A phenylalanine sits on one helix of this target, with glutamates on one side of it and a stretch of leucines, isoleucines and valines on the other. The protein is the bacteriophage HK97-gp10 tail component from Paenibacillus, and the binder is a helical minibinder of 91 residues. Every structure and binding effect here comes from computation, and none has been measured in a lab.

Target sequence: MNGFDPIILLNLRIALLTALESAEEFVGETKGLTQAIGKIVGKCILSELEKSNQVMKENKMWVNDIPLRGYRYRYLLQGRRGEHEATEADINLHLGIVQRTLEHKISKCK

Starting binder: SSEEERILRRHLAAAKKAAKRIKKILEEDDPDIAAVLRQIKDPDEREFAESVLERHREAKKMARSDDPEERERGRRKVARTINFHNLVAAQ

A model of the two together, with the target as the first chain:
Amino acid sequence: MNGFDPIILLNLRIALLTALESAEEFVGETKGLTQAIGKIVGKCILSELEKSNQVMKENKMWVNDIPLRGYRYRYLLQGRRGEHEATEADINLHLGIVQRTLEHKISKCK
Amino acid sequence: SSEEERILRRHLAAAKKAAKRIKKILEEDDPDIAAVLRQIKDPDEREFAESVLERHREAKKMARSDDPEERERGRRKVARTINFHNLVAAQ
């Protein structure tokens, strides 16, 4: 509503949900140091999902966290139901946000 | 700061190095994973690279299955493995 295209918000949300699934799968199939990396990435994604929750609420949007298939999700927008499928390009576009957050956490520690 | 933060940073640095090293290898159809891992001397880097590369290879095998359900699971797992790798890799 306030300057955001609903499709952009949907693509961002779907990218974060997809990324979370990827991190959770990695954590579930790994151990030790490798698993710790998955958990850290997962925490970054959860932080971004919380920010997304606030933006979604402000725009009267909701996305079902469980996909219908692939990158296709059900959503509500101002009380109207719909389905949206993000492309792989949409997913990759928004993953940069999570990557920058992760890099910030590694940033300098004196 | 804490010893825990130091260990975390070392692990993240190793994972990022591994991810950068294998980026182009993930684009290959049938890479020689053993040869790639032999080139990685740091055990933390090698462990991360192995986890990603082996998962990717297994997912690609699933994606070529005769079973349509396994093919779909495999295609999704390939995408998730690449997605996770891209999240770890530095730009």
């Amino acid at each position: 509503m306030n300057g955001f295209d609903p499709i952009i918000l949907l693509n961002l949300r779907i990218a974060l949900l997809t990324a979370l699934e990827s991190a959770e799968e990695f954590v579930g199939e790994t151990k030790g140091l490798t698993q710790a990396i998955g958990k850290i990435v997962g925490k970054c994604i959860l932080s971004e999902l919380e920010k997304s929750n606030q933006v979604m609420k402000e725009n009267k949007m909701w996305v079902n966290d469980i996909p219908l298939r692939g990158y296709r999700y059900r959503y509500l927008l101002q009380g109207r139901r719909g389905e949206h499928e993000a492309t792989e390009a949409d997913i990759n576009l928004h993953l940069g946000i999570v990557q920058r957050t992760l890099e910030h956490k590694i940033s300098k520690c004196k | 700061s804490s010893e825990e933060e130091r260990i975390l940073r070392r692990h993240l640095a190793a994972a990022k190095k591994a991810a950068k090293r294998i980026k182009k290898i993930l684009e290959e159809d049938d890479p020689d994973i053993a040869a790639v891992l032999r080139q990685i001397k740091d055990p933390d880097e090698r462990e991360f690279a192995e986890s990603v590369l082996e998962r990717h290879r297994e997912a690609k095998k699933m994606a070529r299955s005769d079973d349509p359900e396994e093919r779909e699971r495999g295609r999704r797992k390939v995408a998730r493995t690449i997605n996770f790798h891209n999240l770890v890799a530095a730009q």

That phenylalanine is the target's F26, and the binder starts with F48, S51, V52, R55 and F84 gathered around it. The binder's first helix lies along the target's L33, I37 and I40, while basic side chains on its third and fourth helices pair with the target's E21, E25 and E29. Each mutant is built on the best design so far, the incumbent, and compared with it. All substitutions are in the binder.

In silico, L12→M + S51→N + R55→Y should lower affinity for the target. In the incumbent, L12 touches the target's I37 and I106, S51 and R55 lean on its F26, and R55 forms salt bridges with its E25 and E29. Tyrosine cannot replace that positive charge, which may be part of the cost, but the mutant has no reliable modelled complex to check.

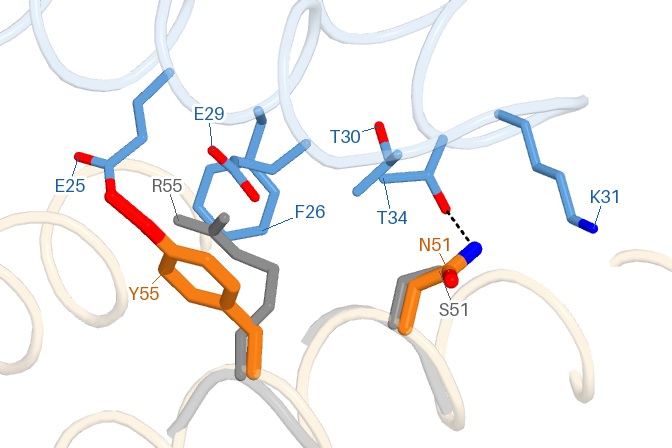
R55→Y and S51→N near the target's E25, F26 and E29, with old side chains in gray, new ones in orange and target residues in blue. Each close-up shows one of several predicted models, with close polar atoms joined by dashes; some don't hold up in repeat predictions, and the text doesn't count them.

With F48→Y + F84→L + A90→H, the binder is predicted to rank far below the incumbent. Both original phenylalanines rest on the target's F26, while A90 only grazes its Q99 and E103. Disturbing the aromatic cluster is a plausible cause, though the mutant cannot be placed with confidence and no single substitution can be blamed.

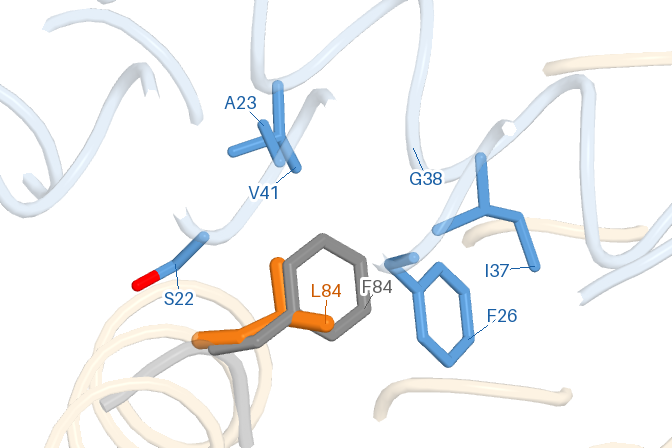
F84→L among the target's A23, F26, G38 and V41.

The affinity forecast for F84→D is a steep decline from the incumbent. F84 fills a hydrophobic hollow formed by the target's A23, F26, G38 and V41, and with aspartate there no convincing complex emerges. A short, charged side chain would probably leave the hollow unfilled and pay heavily for shedding its water.

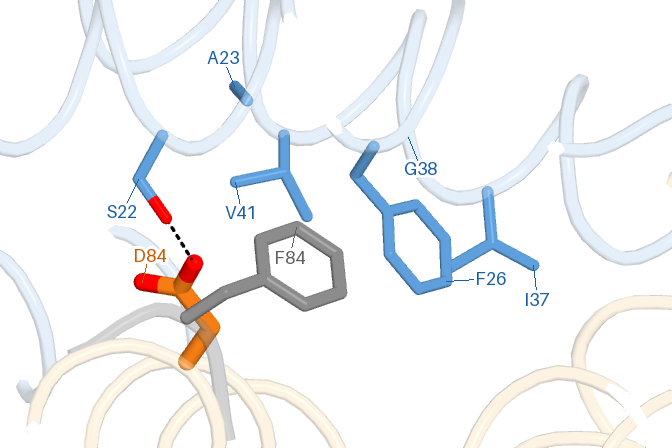
F84→D beside the target's A23, F26, G38 and V41.

By computation, N83→Q should leave affinity about where it is. The longer amide trades a contact with the target's L95 for a hydrogen bond to its Y71. The exchange appears to be roughly even, and the starting design remains the incumbent.

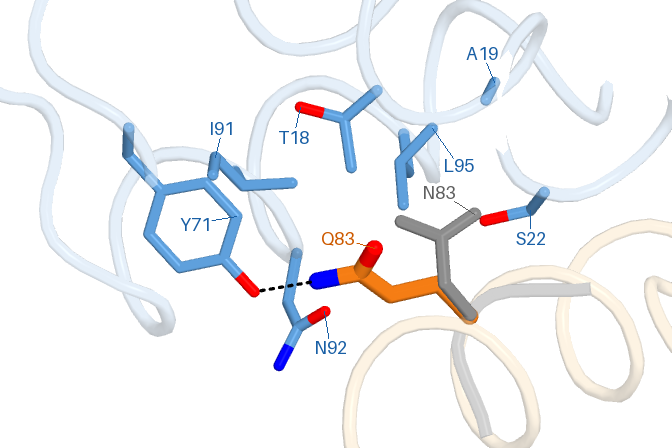
N83→Q with the target's Y71, N92 and L95.

With H11→R + T81→V + Q91→L, the binder is expected to rank far above the incumbent. Q91 only skims the target's Q99 and E103, whereas leucine settles against its I106. R11 touches the target's L33 as histidine did, and position 81 makes no lasting contact before or after. The new hydrophobic contact at the binder's tip is an appealing explanation, but the credit cannot be divided. All three substitutions carry forward.

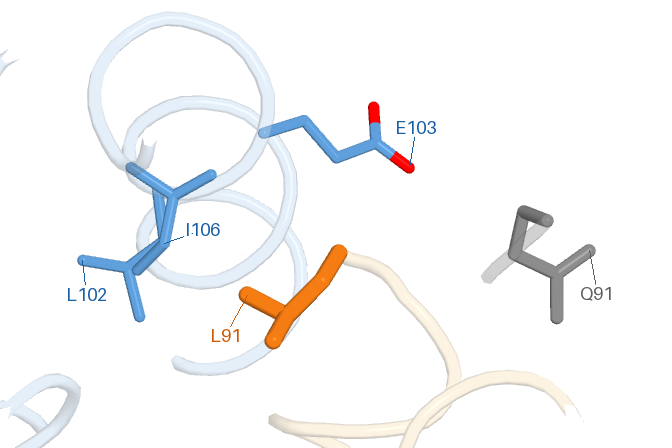
Q91→L near the target's L102, E103 and I106, with the old binder overlaid on the new pose.

The predicted verdict on H85→A is a large improvement over the incumbent. Neither side chain holds a contact with the target, so the effect looks indirect: perhaps the smaller residue lets the binder's helices settle differently. On the first helix, E5 and L8 now meet the target's I106, and R9 forms a salt bridge with its E103. Some contacts go, including the bridge from R55 to the target's E25. This mutant becomes the incumbent.

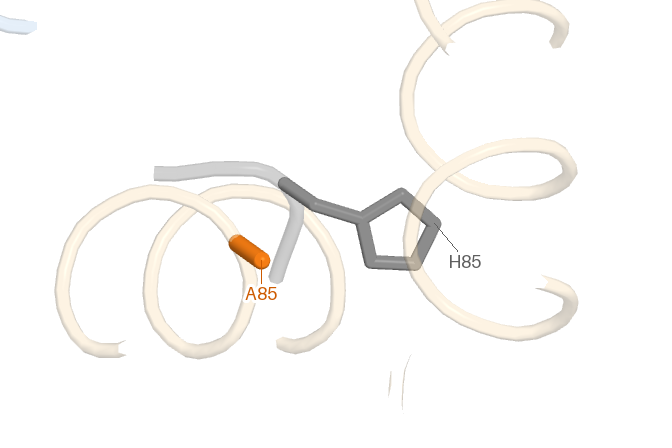
H85→A, with no target residue near enough to draw.

In silico, R10→E + R11→Q + L87→F should sharply lower affinity. Position 10 stays out of the interface, and Q11 still touches the target's L33. At 87, the ring gives up the target's V41 and reaches its Q99 and L102 instead. The newly gained contacts of E5, L8 and R9 disappear, which could reflect either the added bulk or the first helix's loss of positive charge.

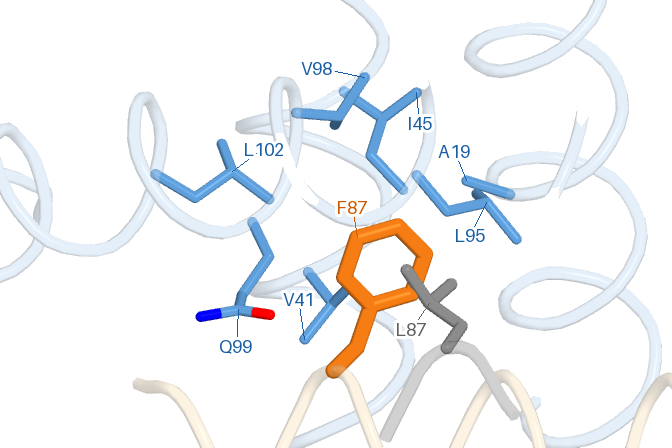
L87→F among the target's V41, L95, V98, Q99 and L102.

With L87→F alone, the binder is predicted to fall far below the incumbent. Leucine fits between the target's V41, L95 and V98. Phenylalanine again leaves V41, this time touching the target's A19 and Q99, and the same first-helix contacts go. This substitution is enough to do the damage, probably because the ring is too large to sit where leucine does.

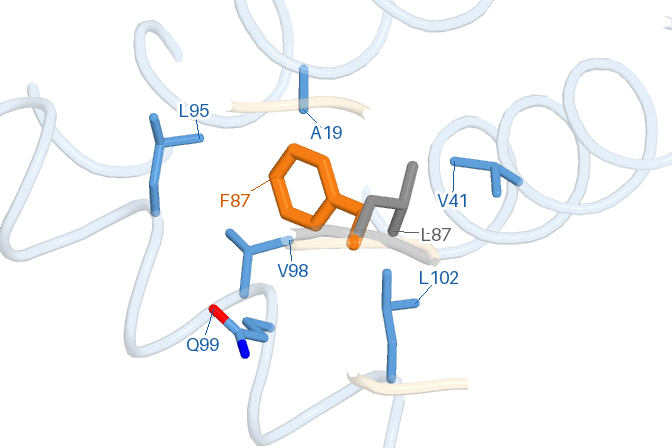
L87→F near the target's A19, V41, L95 and Q99, with the old binder overlaid on the new pose.

For R11→G, the affinity forecast is a large decline. Arginine lies against the target's L33, while glycine hardly reaches that residue or the target's I37, and E5, L8 and R9 come away too. Glycine both removes a packing surface and tends to loosen helices, and either could matter here.

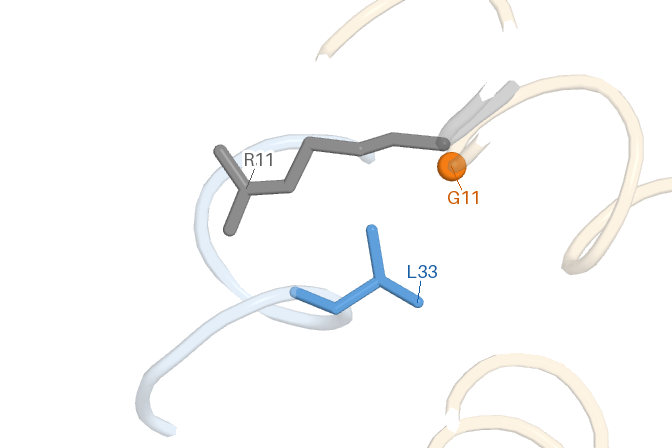
R11→G beside the target's L33, with the old binder overlaid on the new pose.

In the model, L12→Y should weaken binding greatly. L12 spans the target's I37 and L102, but tyrosine lies along its L33, I37 and I40, and the first helix loses hold of the target's E103 and I106. The bulky ring seems to shift the helix away from that edge of the site.

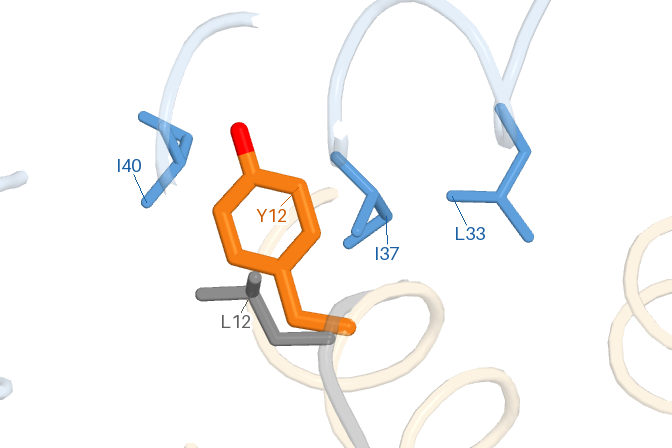
L12→Y against the target's L33, I37 and I40, with the old binder overlaid on the new pose.

With F48→N + R80→N + F84→N, the binder is expected to land far below the incumbent. The substitutions remove the ring resting on the target's L33 and T34, the charge paired with its E21 and E25, and the ring beside its F26. No dependable complex is modelled. The result echoes F84→D, although the other two changes may contribute.

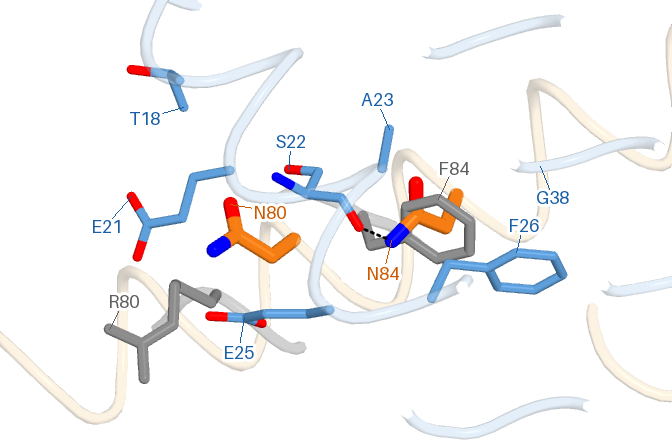
R80→N and F84→N near the target's E21, S22, E25 and F26.

The computed verdict on E5→A is a steep drop in affinity. E5 lies against the target's I106, presumably using the carbon stretch of its side chain, and alanine makes no lasting contact. L8 also leaves I106, and R9 parts from the target's E103. The glutamate may help hold this whole end of the helix in place.

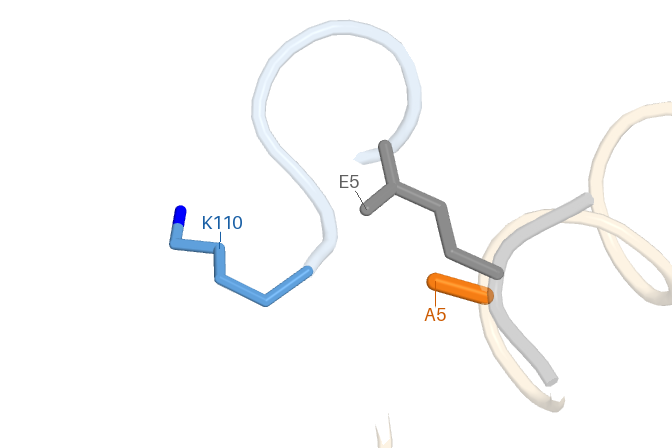
E5→A with the target's K110, the old binder overlaid on the new pose.

In silico, L12→K + D44→E + R80→N should make little difference to affinity. K12 moves to the target's I40, and E44 keeps the contact with its L33. N80 replaces the salt bridges to the target's E21 and E25 with hydrogen bonds, while the binder's R76 picks up a bridge to E21 and touches the target's G70 and Y71. Those gains may offset the loss of the E5, L8 and R9 contacts, which evidently does not always bring a decline. The incumbent stays.

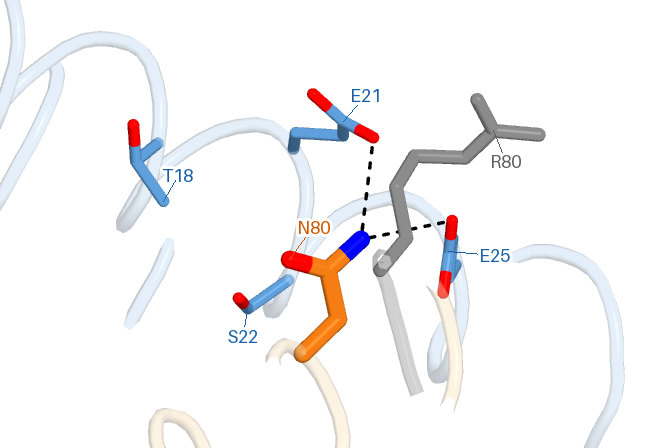
R80→N facing the target's E21, S22 and E25.

With L12→D, the binder is predicted to rank below the incumbent. Aspartate keeps the target's I37 but loses its L102, and the first helix slips off the target's E103 and I106. A carboxylate is probably a poor match for this oily patch. Still, it costs less than tyrosine, and lysine is tolerated in combination, so position 12 may mind bulk more than charge.

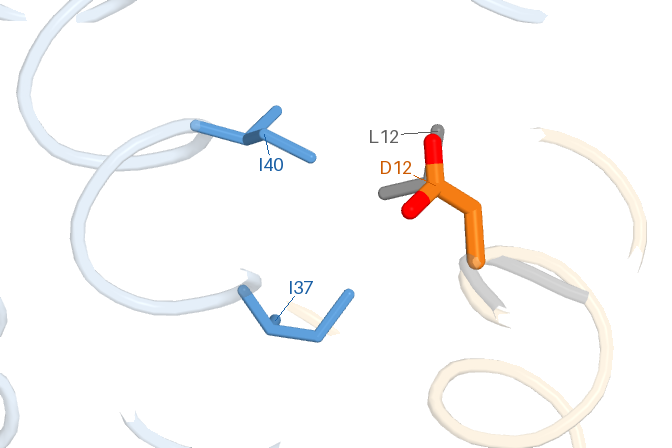
L12→D near the target's I37 and I40, with the old binder overlaid on the new pose.

The affinity forecast for R11→L + R55→K + V81→M is a large decline. L11 still meets the target's L33, and K55 forms a salt bridge with its E29. In the incumbent, however, R55 and V81 both rest on the target's F26, and neither replacement does. Poorer packing around that ring may contribute, even though the binder's F48 moves onto it, but the substitutions are not separated.

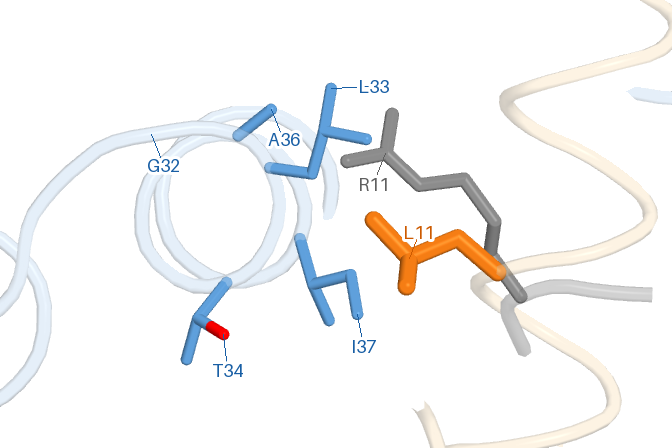
R11→L beside the target's L33, A36 and I37.

By computation, D44→L + R80→Q + N83→I should leave affinity roughly unchanged. L44 keeps the contact with the target's L33. Q80 loses arginine's salt bridges but hydrogen bonds to the target's E21, with which the binder's R76 again pairs. I83 exchanges a hydrogen bond to the target's S22 for contact with its T18, while still touching S22. These positions seem adaptable, at least together, and the incumbent is retained.

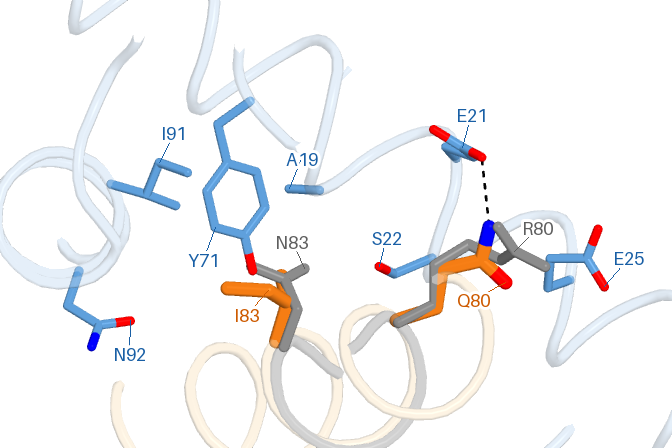
R80→Q and N83→I near the target's E21, S22 and E25.

With R9→A + R11→G + V81→L, the binder is expected to sit far below the incumbent. A9 cannot bridge to the target's E103, G11 scarcely reaches its L33, and L81 only brushes its F26. R11→G is already very costly alone, so this mutant says little about the other two substitutions.

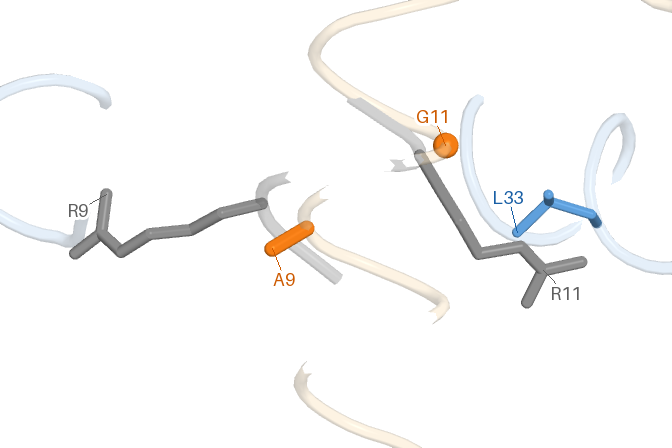
R11→G and R9→A with the target's L33, the old binder overlaid on the new pose.

In silico, E5→R should cut affinity sharply. Arginine leaves the target's I106 and merely grazes its C109, while L8, R9 and L12 lose the target's I106, E103 and L102, respectively. Since a long basic residue fails along with alanine, glutamate's particular shape or charge appears to matter.

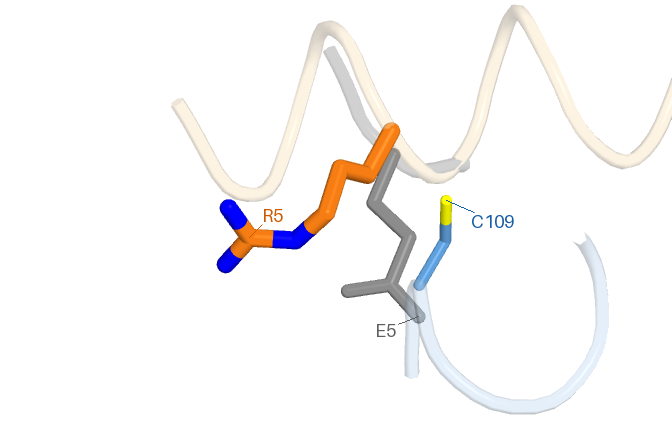
E5→R near the target's C109, with the old binder overlaid on the new pose.

With R9→L + R80→S + F84→V, the binder is predicted to rank below the incumbent. L9 drops the salt bridge to the target's E103, and S80 makes hydrogen bonds to its S22 and E25 in place of arginine's bridges. V84 keeps the target's S22 and F26 but falls short of its A23 and G38, and the binder shifts position. The contacts do not explain why the penalty is milder than for the other mutants that replace F84.

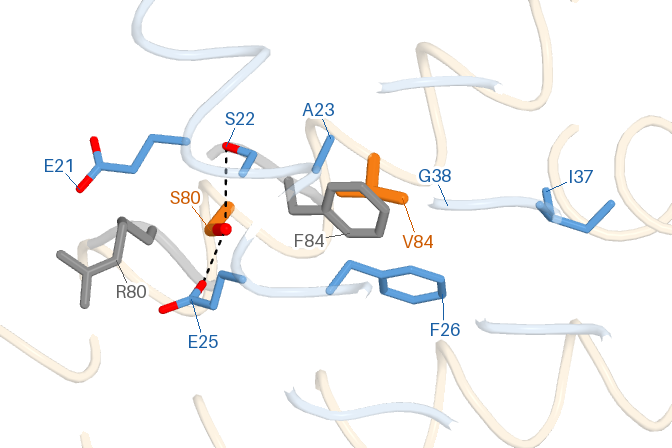
F84→V and R80→S near the target's S22, A23, E25 and F26.

The best design overall carries H11→R + T81→V + H85→A + Q91→L and is predicted to bind far better than the start, with a confidently modelled interface.

Final binder: SSEEERILRRRLAAAKKAAKRIKKILEEDDPDIAAVLRQIKDPDEREFAESVLERHREAKKMARSDDPEERERGRRKVARVINFANLVAAL

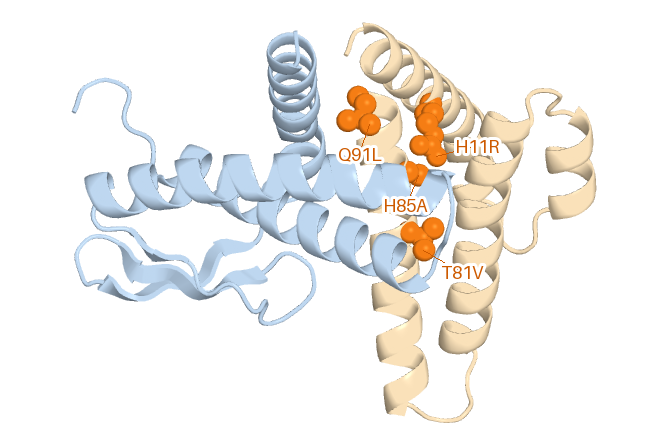
The final complex, with the target in pale blue, the binder in pale orange and side chains that differ from the start as orange spheres.

The predictions favor a hydrophobic center on the binder: phenylalanine at 84 beside the target's F26, with V52, R55 and V81 around the same ring, and leucines at 87 and 91 covering the target's V41, L95, V98 and L102. Alanine is preferred over histidine at 85, although neither holds a target contact.

On the first helix, they favor E5 and L8 against the target's I106, R9 paired with its E103, R11 on its L33, and leucine at 12 between its I37 and L102. The binder's K77 and R80 complement the target's glutamates, though an amide at 80 is tolerated in mutants where R76 pairs with the target's E21. Positions 44 and 83 also allow some variety. What the predictions advise against is an aromatic ring at 12 or 87, aspartate at 12, glycine at 11, alanine or arginine at 5, and a small or polar side chain in place of F84.